The target, a calcium-mediated lectin domain-containing protein from Burkholderia dolosa: MSASNTQISLQPNTRYGATVLVNSPVVQTVTLHIDGGNANGQQFVGSAASVTSNLGTYVFSTGASGKVTLDVTSDGASSSISVRDMLSSLGCVVAGASGKNDTHQLFNDALVVFNGPLK
The starting binder, an antibody Fv with a heavy and a light variable chain: VH: EVQLVESGGGLVQPGGSLRLSCAASGFTLGDNRIHWVRQAPGQGLEWVAYIRAYYGLLSYADSVKGRFTISADTSKNTAYLQMNSLRAEDTAVYYCARLYVEQIGQVLYAKLDYWGQGTLVTVSS VL: DIQMTQSPSSLSASVGDRVTITCRASQSIGDFLAWYQQKPGKAPKLLIYSASTLASGVPSRFSGSRSGTDFTLTISSLQPEDFATYYCQQIDFPKMRMTFGQGTKVEIK

A model of the two together, with the target as the first chain:
């Protein structure tokens, strides 16, 4: 059972950027798989103590399905993920993750921001 | 002066149990990632288990899952490896080591920077 | 699990020789690879981490490099104290697991 995996719908055949922010001393591993893309996916690994750290931006194109899969682990343990399409346009989609160690479940150990279409 | 000291090794019969200790000094064990790594006589290194005590996070190698239990007592600054259902192939020197992790800009750096001296476990009839 | 294939299993070399040891990962591991030196009866000693970063106090004759999933440890001019066994080690952060190569024993002729 793939409880940590979250499938996200984006616009099909469209260029996007994915930017990852982390806010946890527990190492966040964010893996992005593009349907119709590389089987290994793009991976971000990082941590932050009492700050927020920007792990950079990955530029990619969605396939015909527009689907991507997001997986987040916190020091190896599967995280829970919450996703919002901020303007109902698929132009700004935000995913937040909470590790099981986060008793408040704020979904801010890692944030993934999808911006598209890239102009 | 970071130090890790293993203890509790010895001779035990197959099917028996043994508890290893990893006493830490010079740093707070609960804030850090402690790993057990073993080495059978004349063989290479094999990762065994990991704990990060303050966050309640742990992981095991498949070869020991279900038989070994990693734990910590943060008030004693000590990690433990409880080894049950021991087999001859568990014979090894057991090391504990600290995984140090540091974020610099966009890059995460990680290294096993301190190792104990090891404690010998022999599983033999 | 990610497998690390280390080669050669042993080699003989003279003082002053350039020595090269390789590890290949079974899948992409980025730069999360370290190299260790171990002498008989001693714990491993860290040489290189993050594929190419020299650990503190390690002589500059040691270097590491990566090409895709292939990693190389180089000793530019072998010294008598470099007689030891060398291990590569990767960290699988998605699962917080580790794997070591099988080791390379370096013998001085």

Where does this antibody sit? On a patch built from strands and the loops between them. The target offers greasy residues (P25, V26, V27, V45, L55), small or polar ones (T29, G46, S47, T73, S74, G76), the negative D75, and the positive K100 beside N101. The heavy chain's first two binding loops face P25, V26, D75 and N101, where heavy R33 and heavy R52 both pair with D75. Its third loop reaches V27, V45, G46, S47 and L55. The light chain covers V27, T29, V45, T73 and D75. Residues are numbered sequentially along each chain as shown.

Every structure and binding effect here is computed; none is measured in a laboratory. Each variant is built on the best design so far, which we call the incumbent.

Problem: For the light-chain variant F to L at position 93, in which direction does binding to the target move, if it moves?

Solution: Downward, and by a large margin, in the prediction; the incumbent stays. Light F93 sits in the third light-chain loop, against the target's V27 and V45. With leucine there, the model finds no placement it trusts, so the old contacts can't be counted on. Leucine is still greasy, so the likely loss is the aromatic ring.

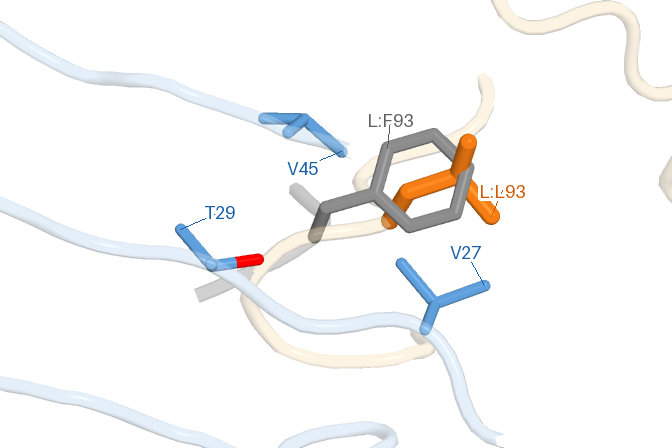
F to L at light position 93, with the old side chain in gray, the new one in orange and the target's V27, T29 and V45 in blue. The close-ups each come from a single predicted structure, whose polar contacts are dashed; the text counts only contacts that most of the models share.

Problem: Explain how L to H at heavy position 108 changes binding to the target.

Solution: It is predicted to erode binding severely, and the incumbent stands. Heavy L108, in the third heavy-chain loop, rests on the target's V27, V45 and G46. The histidine version has no reliable modelled interface. Histidine is more polar than leucine, which probably suits a greasy spot poorly.

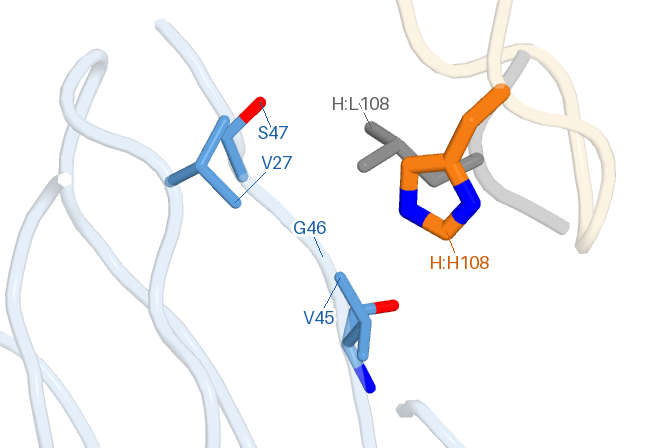
L to H at heavy position 108, near the target's V27, V45, G46 and S47.

Problem: If the binder carries Y in place of F at light position 93, does its binding to the target get stronger?

Solution: No, it is expected to weaken, again by a wide margin, and the incumbent is unchanged. The same contacts with the target's V27 and V45 are at stake, and the model can't settle on an arrangement that keeps them. Tyrosine retains the ring but adds a hydroxyl, and that polar group is perhaps unwelcome beside two valines.

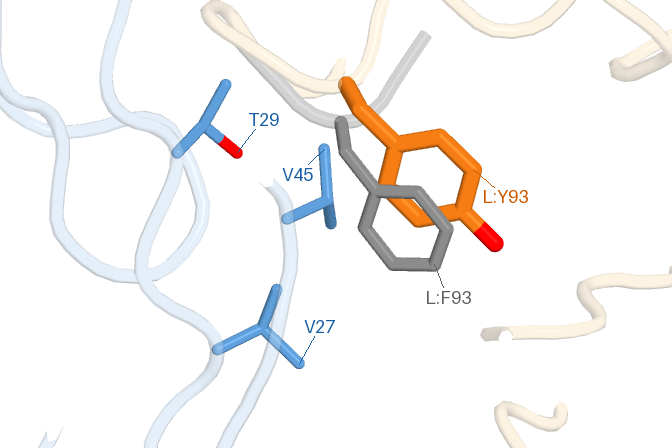
F to Y at light position 93, with the target's V27, T29 and V45.

Problem: Three changes arrive together: L to R at heavy position 57, F to L at light position 32 and F to W at light position 93. Should this be considered a gain-of-binding variant?

Solution: No, it is predicted to lose binding heavily, and none of the three is kept. In the incumbent, heavy L57 touches the target's V26 and D75, light F32 touches V45, and light F93 touches V27 and V45. None of these contacts is dependable in the new model. Tryptophan at light 93 is bulkier than phenylalanine and may not fit, but the changes are not separated, so the blame can't be assigned.

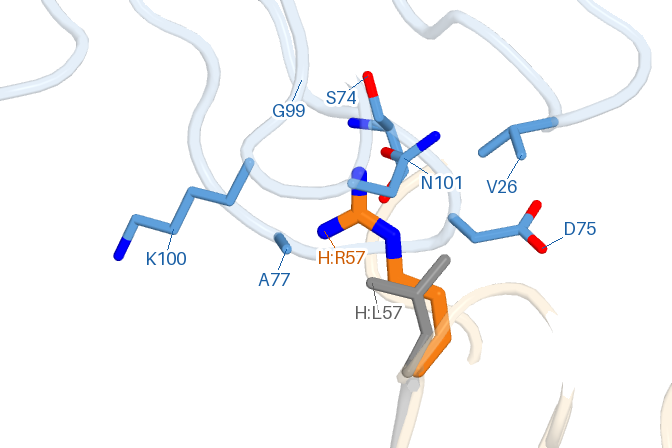
L to R at heavy position 57, laid onto the earlier design's placement, near the target's V26, D75, K100 and N101.

Problem: Is the variant with Q to Y at heavy position 103 likely to gain or lose affinity for the target?

Solution: Likely to lose it, and by a lot, according to the prediction; the incumbent holds. Heavy Q103 lies in the third loop, where its side chain hydrogen-bonds to the backbone of the target's S47 and also rests against that residue. With tyrosine, the model offers no trustworthy interface. Tyrosine is larger and lacks glutamine's amide, so it is probably a poor stand-in here.

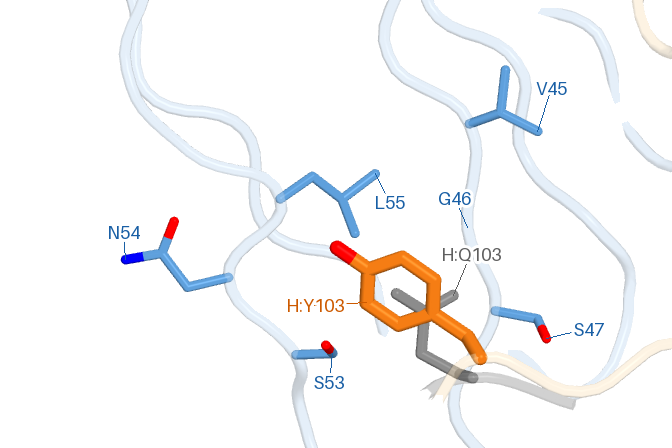
Q to Y at heavy position 103, beside the target's G46, S47 and L55.

Problem: How does binding shift, if at all, when light position 93 goes from F to N?

Solution: It shifts sharply downward in the prediction, and F stays in the incumbent. The contacts with the target's V27 and V45 are once more without a reliable replacement. Asparagine is small, polar and ringless, so it likely gives those valines little to hold.

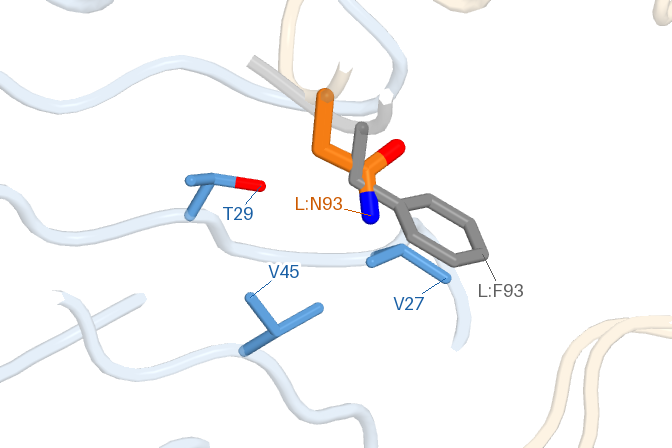
F to N at light position 93, laid onto the earlier design's placement, with the target's V27, T29 and V45.

Problem: Now take R to E at heavy position 52, Y to F at heavy position 55 and F to V at light position 32, all at once. In which direction does binding move?

Solution: Strongly downward, the prediction says, and all three are dropped. Heavy R52 forms a salt bridge with the target's D75 and hydrogen-bonds to the backbone of P25; heavy Y55 leans on P25, V26 and N101; light F32 covers V45. The model loses confidence in the whole arrangement. Glutamate would set a negative charge near the negative D75, a plausible source of trouble, though the other two changes may share in it.

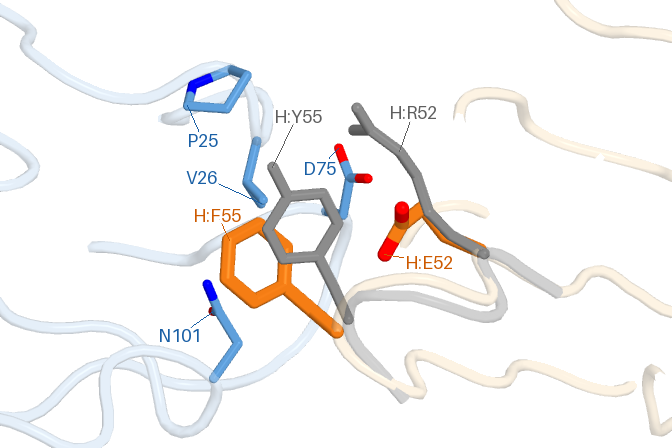
R to E at heavy position 52 and Y to F at heavy position 55, laid onto the earlier design's placement, near the target's P25, V26, D75 and N101.

Problem: Explain how P to A at light position 94 changes binding to the target.

Solution: It is predicted to boost binding, a plain gain, and alanine is carried forward in a new incumbent. The residue itself keeps its contacts: it still sits on the target's T29, and its backbone still hydrogen-bonds to T73. What appears is a backbone hydrogen bond between its neighbor, light F93, and the target's G76. Alanine is less rigid than proline, which may let the loop adjust.

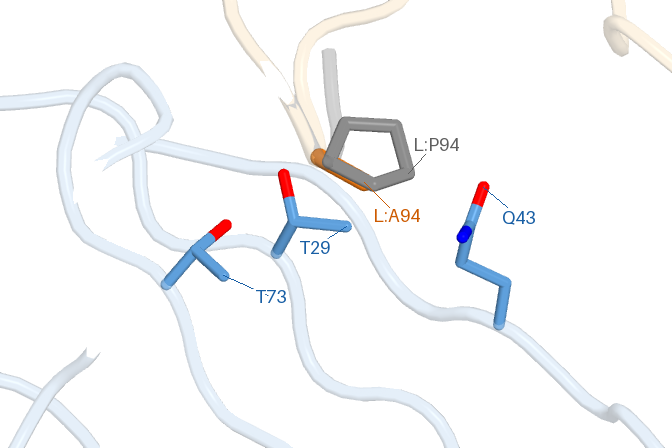
P to A at light position 94, with the target's T29, Q43 and T73.

Problem: If the binder carries W in place of L at heavy position 108, does its binding get stronger?

Solution: No, the prediction has it much weaker, and the incumbent keeps leucine. Heavy L108 now rests on the target's V27 and G46, and the tryptophan variant gives no dependable picture of either contact. Tryptophan is greasy enough but far larger, so size is the likelier problem.

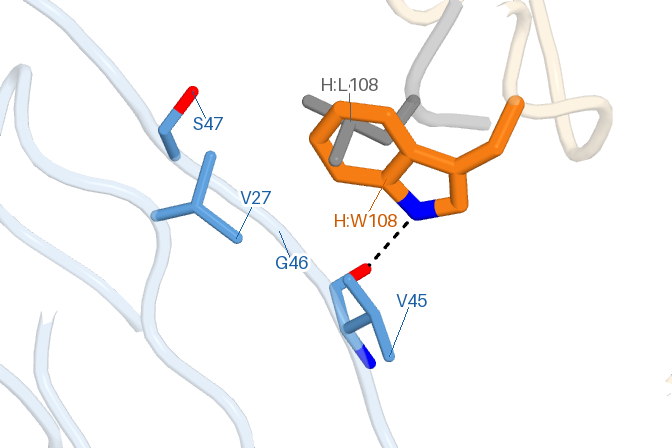
L to W at heavy position 108, near the target's V27, V45, G46 and S47.

Problem: Should V to A at heavy position 101 be considered a gain-of-binding variant?

Solution: No, binding is predicted to be about neutral, and the incumbent stays as it is. Heavy V101, early in the third loop, only grazes the target's V27 and S47. Alanine still grazes V27 and loses the brush with S47. So little contact is involved that trimming the side chain probably costs little.

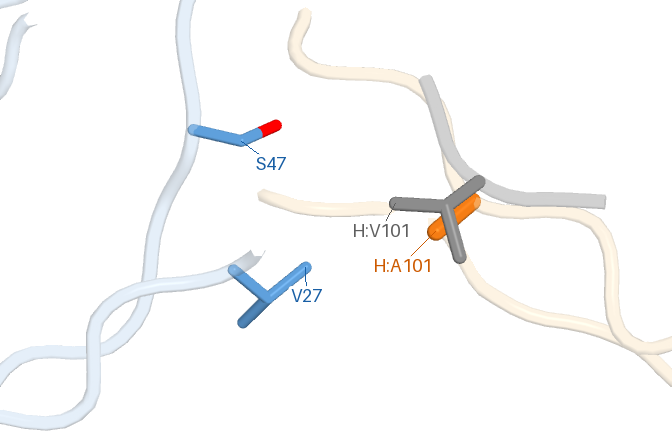
V to A at heavy position 101, with the target's V27 and S47.

Problem: Is the variant with L to F at heavy position 57 likely to gain or lose affinity for the target?

Solution: Likely to gain, a plain improvement in the prediction, and phenylalanine joins the incumbent. Leucine in this second-loop position touches the target's V26 and D75. Phenylalanine keeps both and extends to S74, A77, K100 and N101, while the backbone of heavy G56 gains a hydrogen bond to K100. There is a price: heavy Y50 no longer packs against D75, and the bond between light F93 and G76 is gone. The larger aromatic surface presumably outweighs these losses.

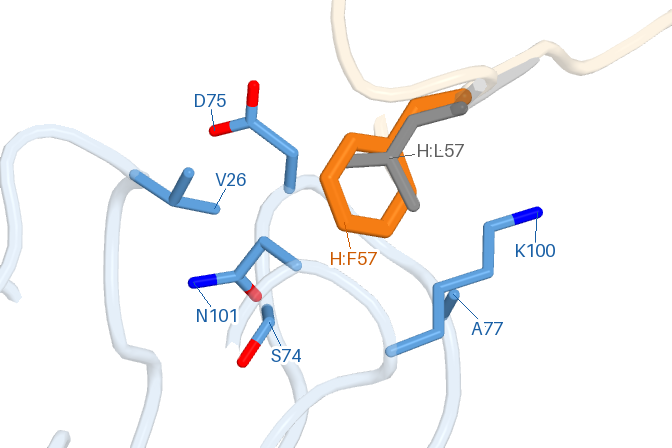
L to F at heavy position 57, among the target's V26, S74, D75, A77, K100 and N101.

Problem: How does binding shift, if at all, with S to T at light position 52?

Solution: It hardly shifts, by prediction, and the incumbent is retained. This residue belongs to the second light-chain loop and has no lasting contact with the target, before or after. A small hydroxyl side chain replaces another, away from the interface, so little change is unsurprising.

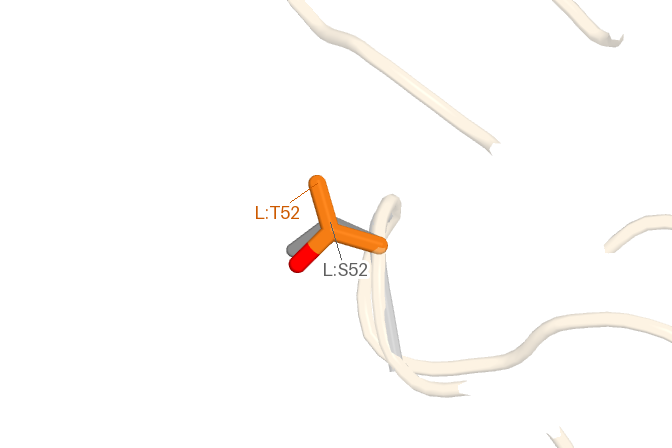
S to T at light position 52, where no target residue is close enough to be drawn.

Problem: Three changes again: Y to I at heavy position 55, F to K at heavy position 57 and K to R at light position 95. In which direction does binding move?

Solution: Well downward in the prediction, and the incumbent keeps all three of its residues. Isoleucine at heavy 55 still touches the target's V26 but not N101. Lysine at heavy 57 holds only D75 of everything phenylalanine covered. Light 95 merely skims G76 either way. Heavy R33 also loses its hydrogen bond to the backbone of P25, and heavy G56 its bond to K100. The shrunken contact of heavy 57 looks important, but the variant doesn't isolate it.

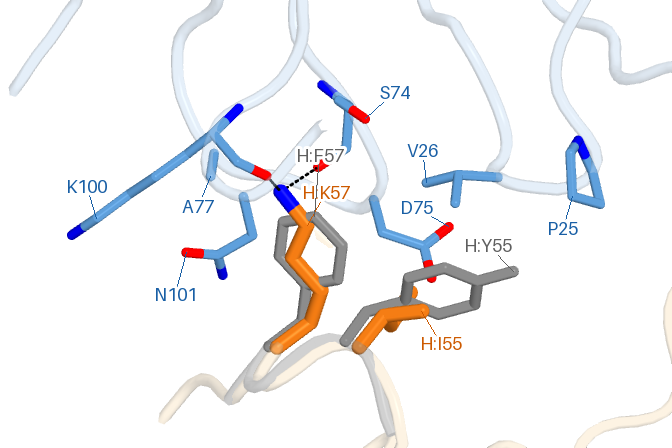
Y to I at heavy position 55 and F to K at heavy position 57, near the target's P25, V26, D75, K100 and N101.

Problem: Explain how R to Y at heavy position 52, V to T at heavy position 107 and D to N at light position 31 together change binding to the target.

Solution: They are predicted to boost it, plainly, and all three enter the incumbent. Yet heavy R52 gives up its salt bridge with the target's D75 and its hydrogen bond to the backbone of P25, and tyrosine only lightly meets P25, V26 and D75. Heavy 107 and light 31 have no steady contact before or after. Gains appear nearby: heavy Y50 hydrogen-bonds to the backbone of D75, heavy Y55 packs against P25, and heavy Q103 against G46. These may compensate, but the contacts don't show which change deserves the credit.

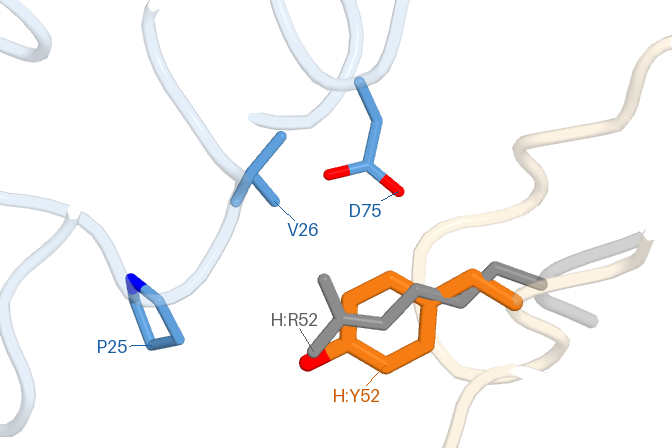
R to Y at heavy position 52, with the target's P25, V26 and D75.

Problem: If the binder carries T in place of I at light position 91, does its binding get stronger?

Solution: No, it is expected to stay about the same, and the incumbent keeps isoleucine. Though it lies in the third light-chain loop, this residue has no steady contact with the target, and neither does threonine. With no contact to gain or lose, a flat result is reasonable.

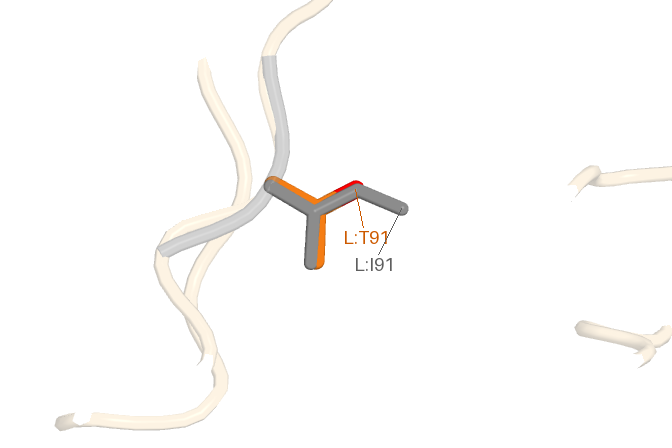
I to T at light position 91, where no target residue is close enough to be drawn.

The overall best is therefore the incumbent carrying P to A at light 94, L to F at heavy 57, and the trio of R to Y at heavy 52, V to T at heavy 107 and D to N at light 31. It is predicted to bind far better than the starting design: VH: EVQLVESGGGLVQPGGSLRLSCAASGFTLGDNRIHWVRQAPGQGLEWVAYIYAYYGFLSYADSVKGRFTISADTSKNTAYLQMNSLRAEDTAVYYCARLYVEQIGQTLYAKLDYWGQGTLVTVSS VL: DIQMTQSPSSLSASVGDRVTITCRASQSIGNFLAWYQQKPGKAPKLLIYSASTLASGVPSRFSGSRSGTDFTLTISSLQPEDFATYYCQQIDFAKMRMTFGQGTKVEIK

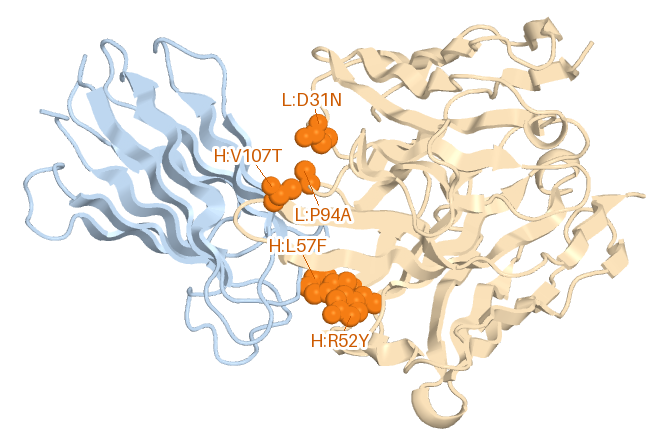
The whole final complex, with the target in pale blue, the binder in pale orange and the side chains that differ from the start as orange spheres.

So what does this target want from a binder? The predictions favor phenylalanine at light 93, against V27 and V45: leucine, tyrosine and asparagine each fail there alone, and tryptophan fails in company. They favor leucine at heavy 108, where both a polar histidine and a bulky tryptophan fail, and glutamine at heavy 103, which bonds to the backbone of S47. At heavy 57 they favor a broad aromatic side chain that spans V26 to N101; arginine and lysine appear there only in losing combinations, so the case against them is suggestive.

Around D75, heavy R33 supplies a salt bridge in the final model, but no variant tests it. A second positive charge at heavy 52 seems dispensable, since tyrosine sits there in a winning combination, while glutamate appears in a losing one and is best avoided near that aspartate. Heavy Y55 and light F32 are worth keeping, although their replacements are only ever tried alongside other changes. Light 94 favors small alanine over proline. Positions that scarcely meet the target, such as heavy 101, light 52 and light 91, offer little to gain from the changes tried.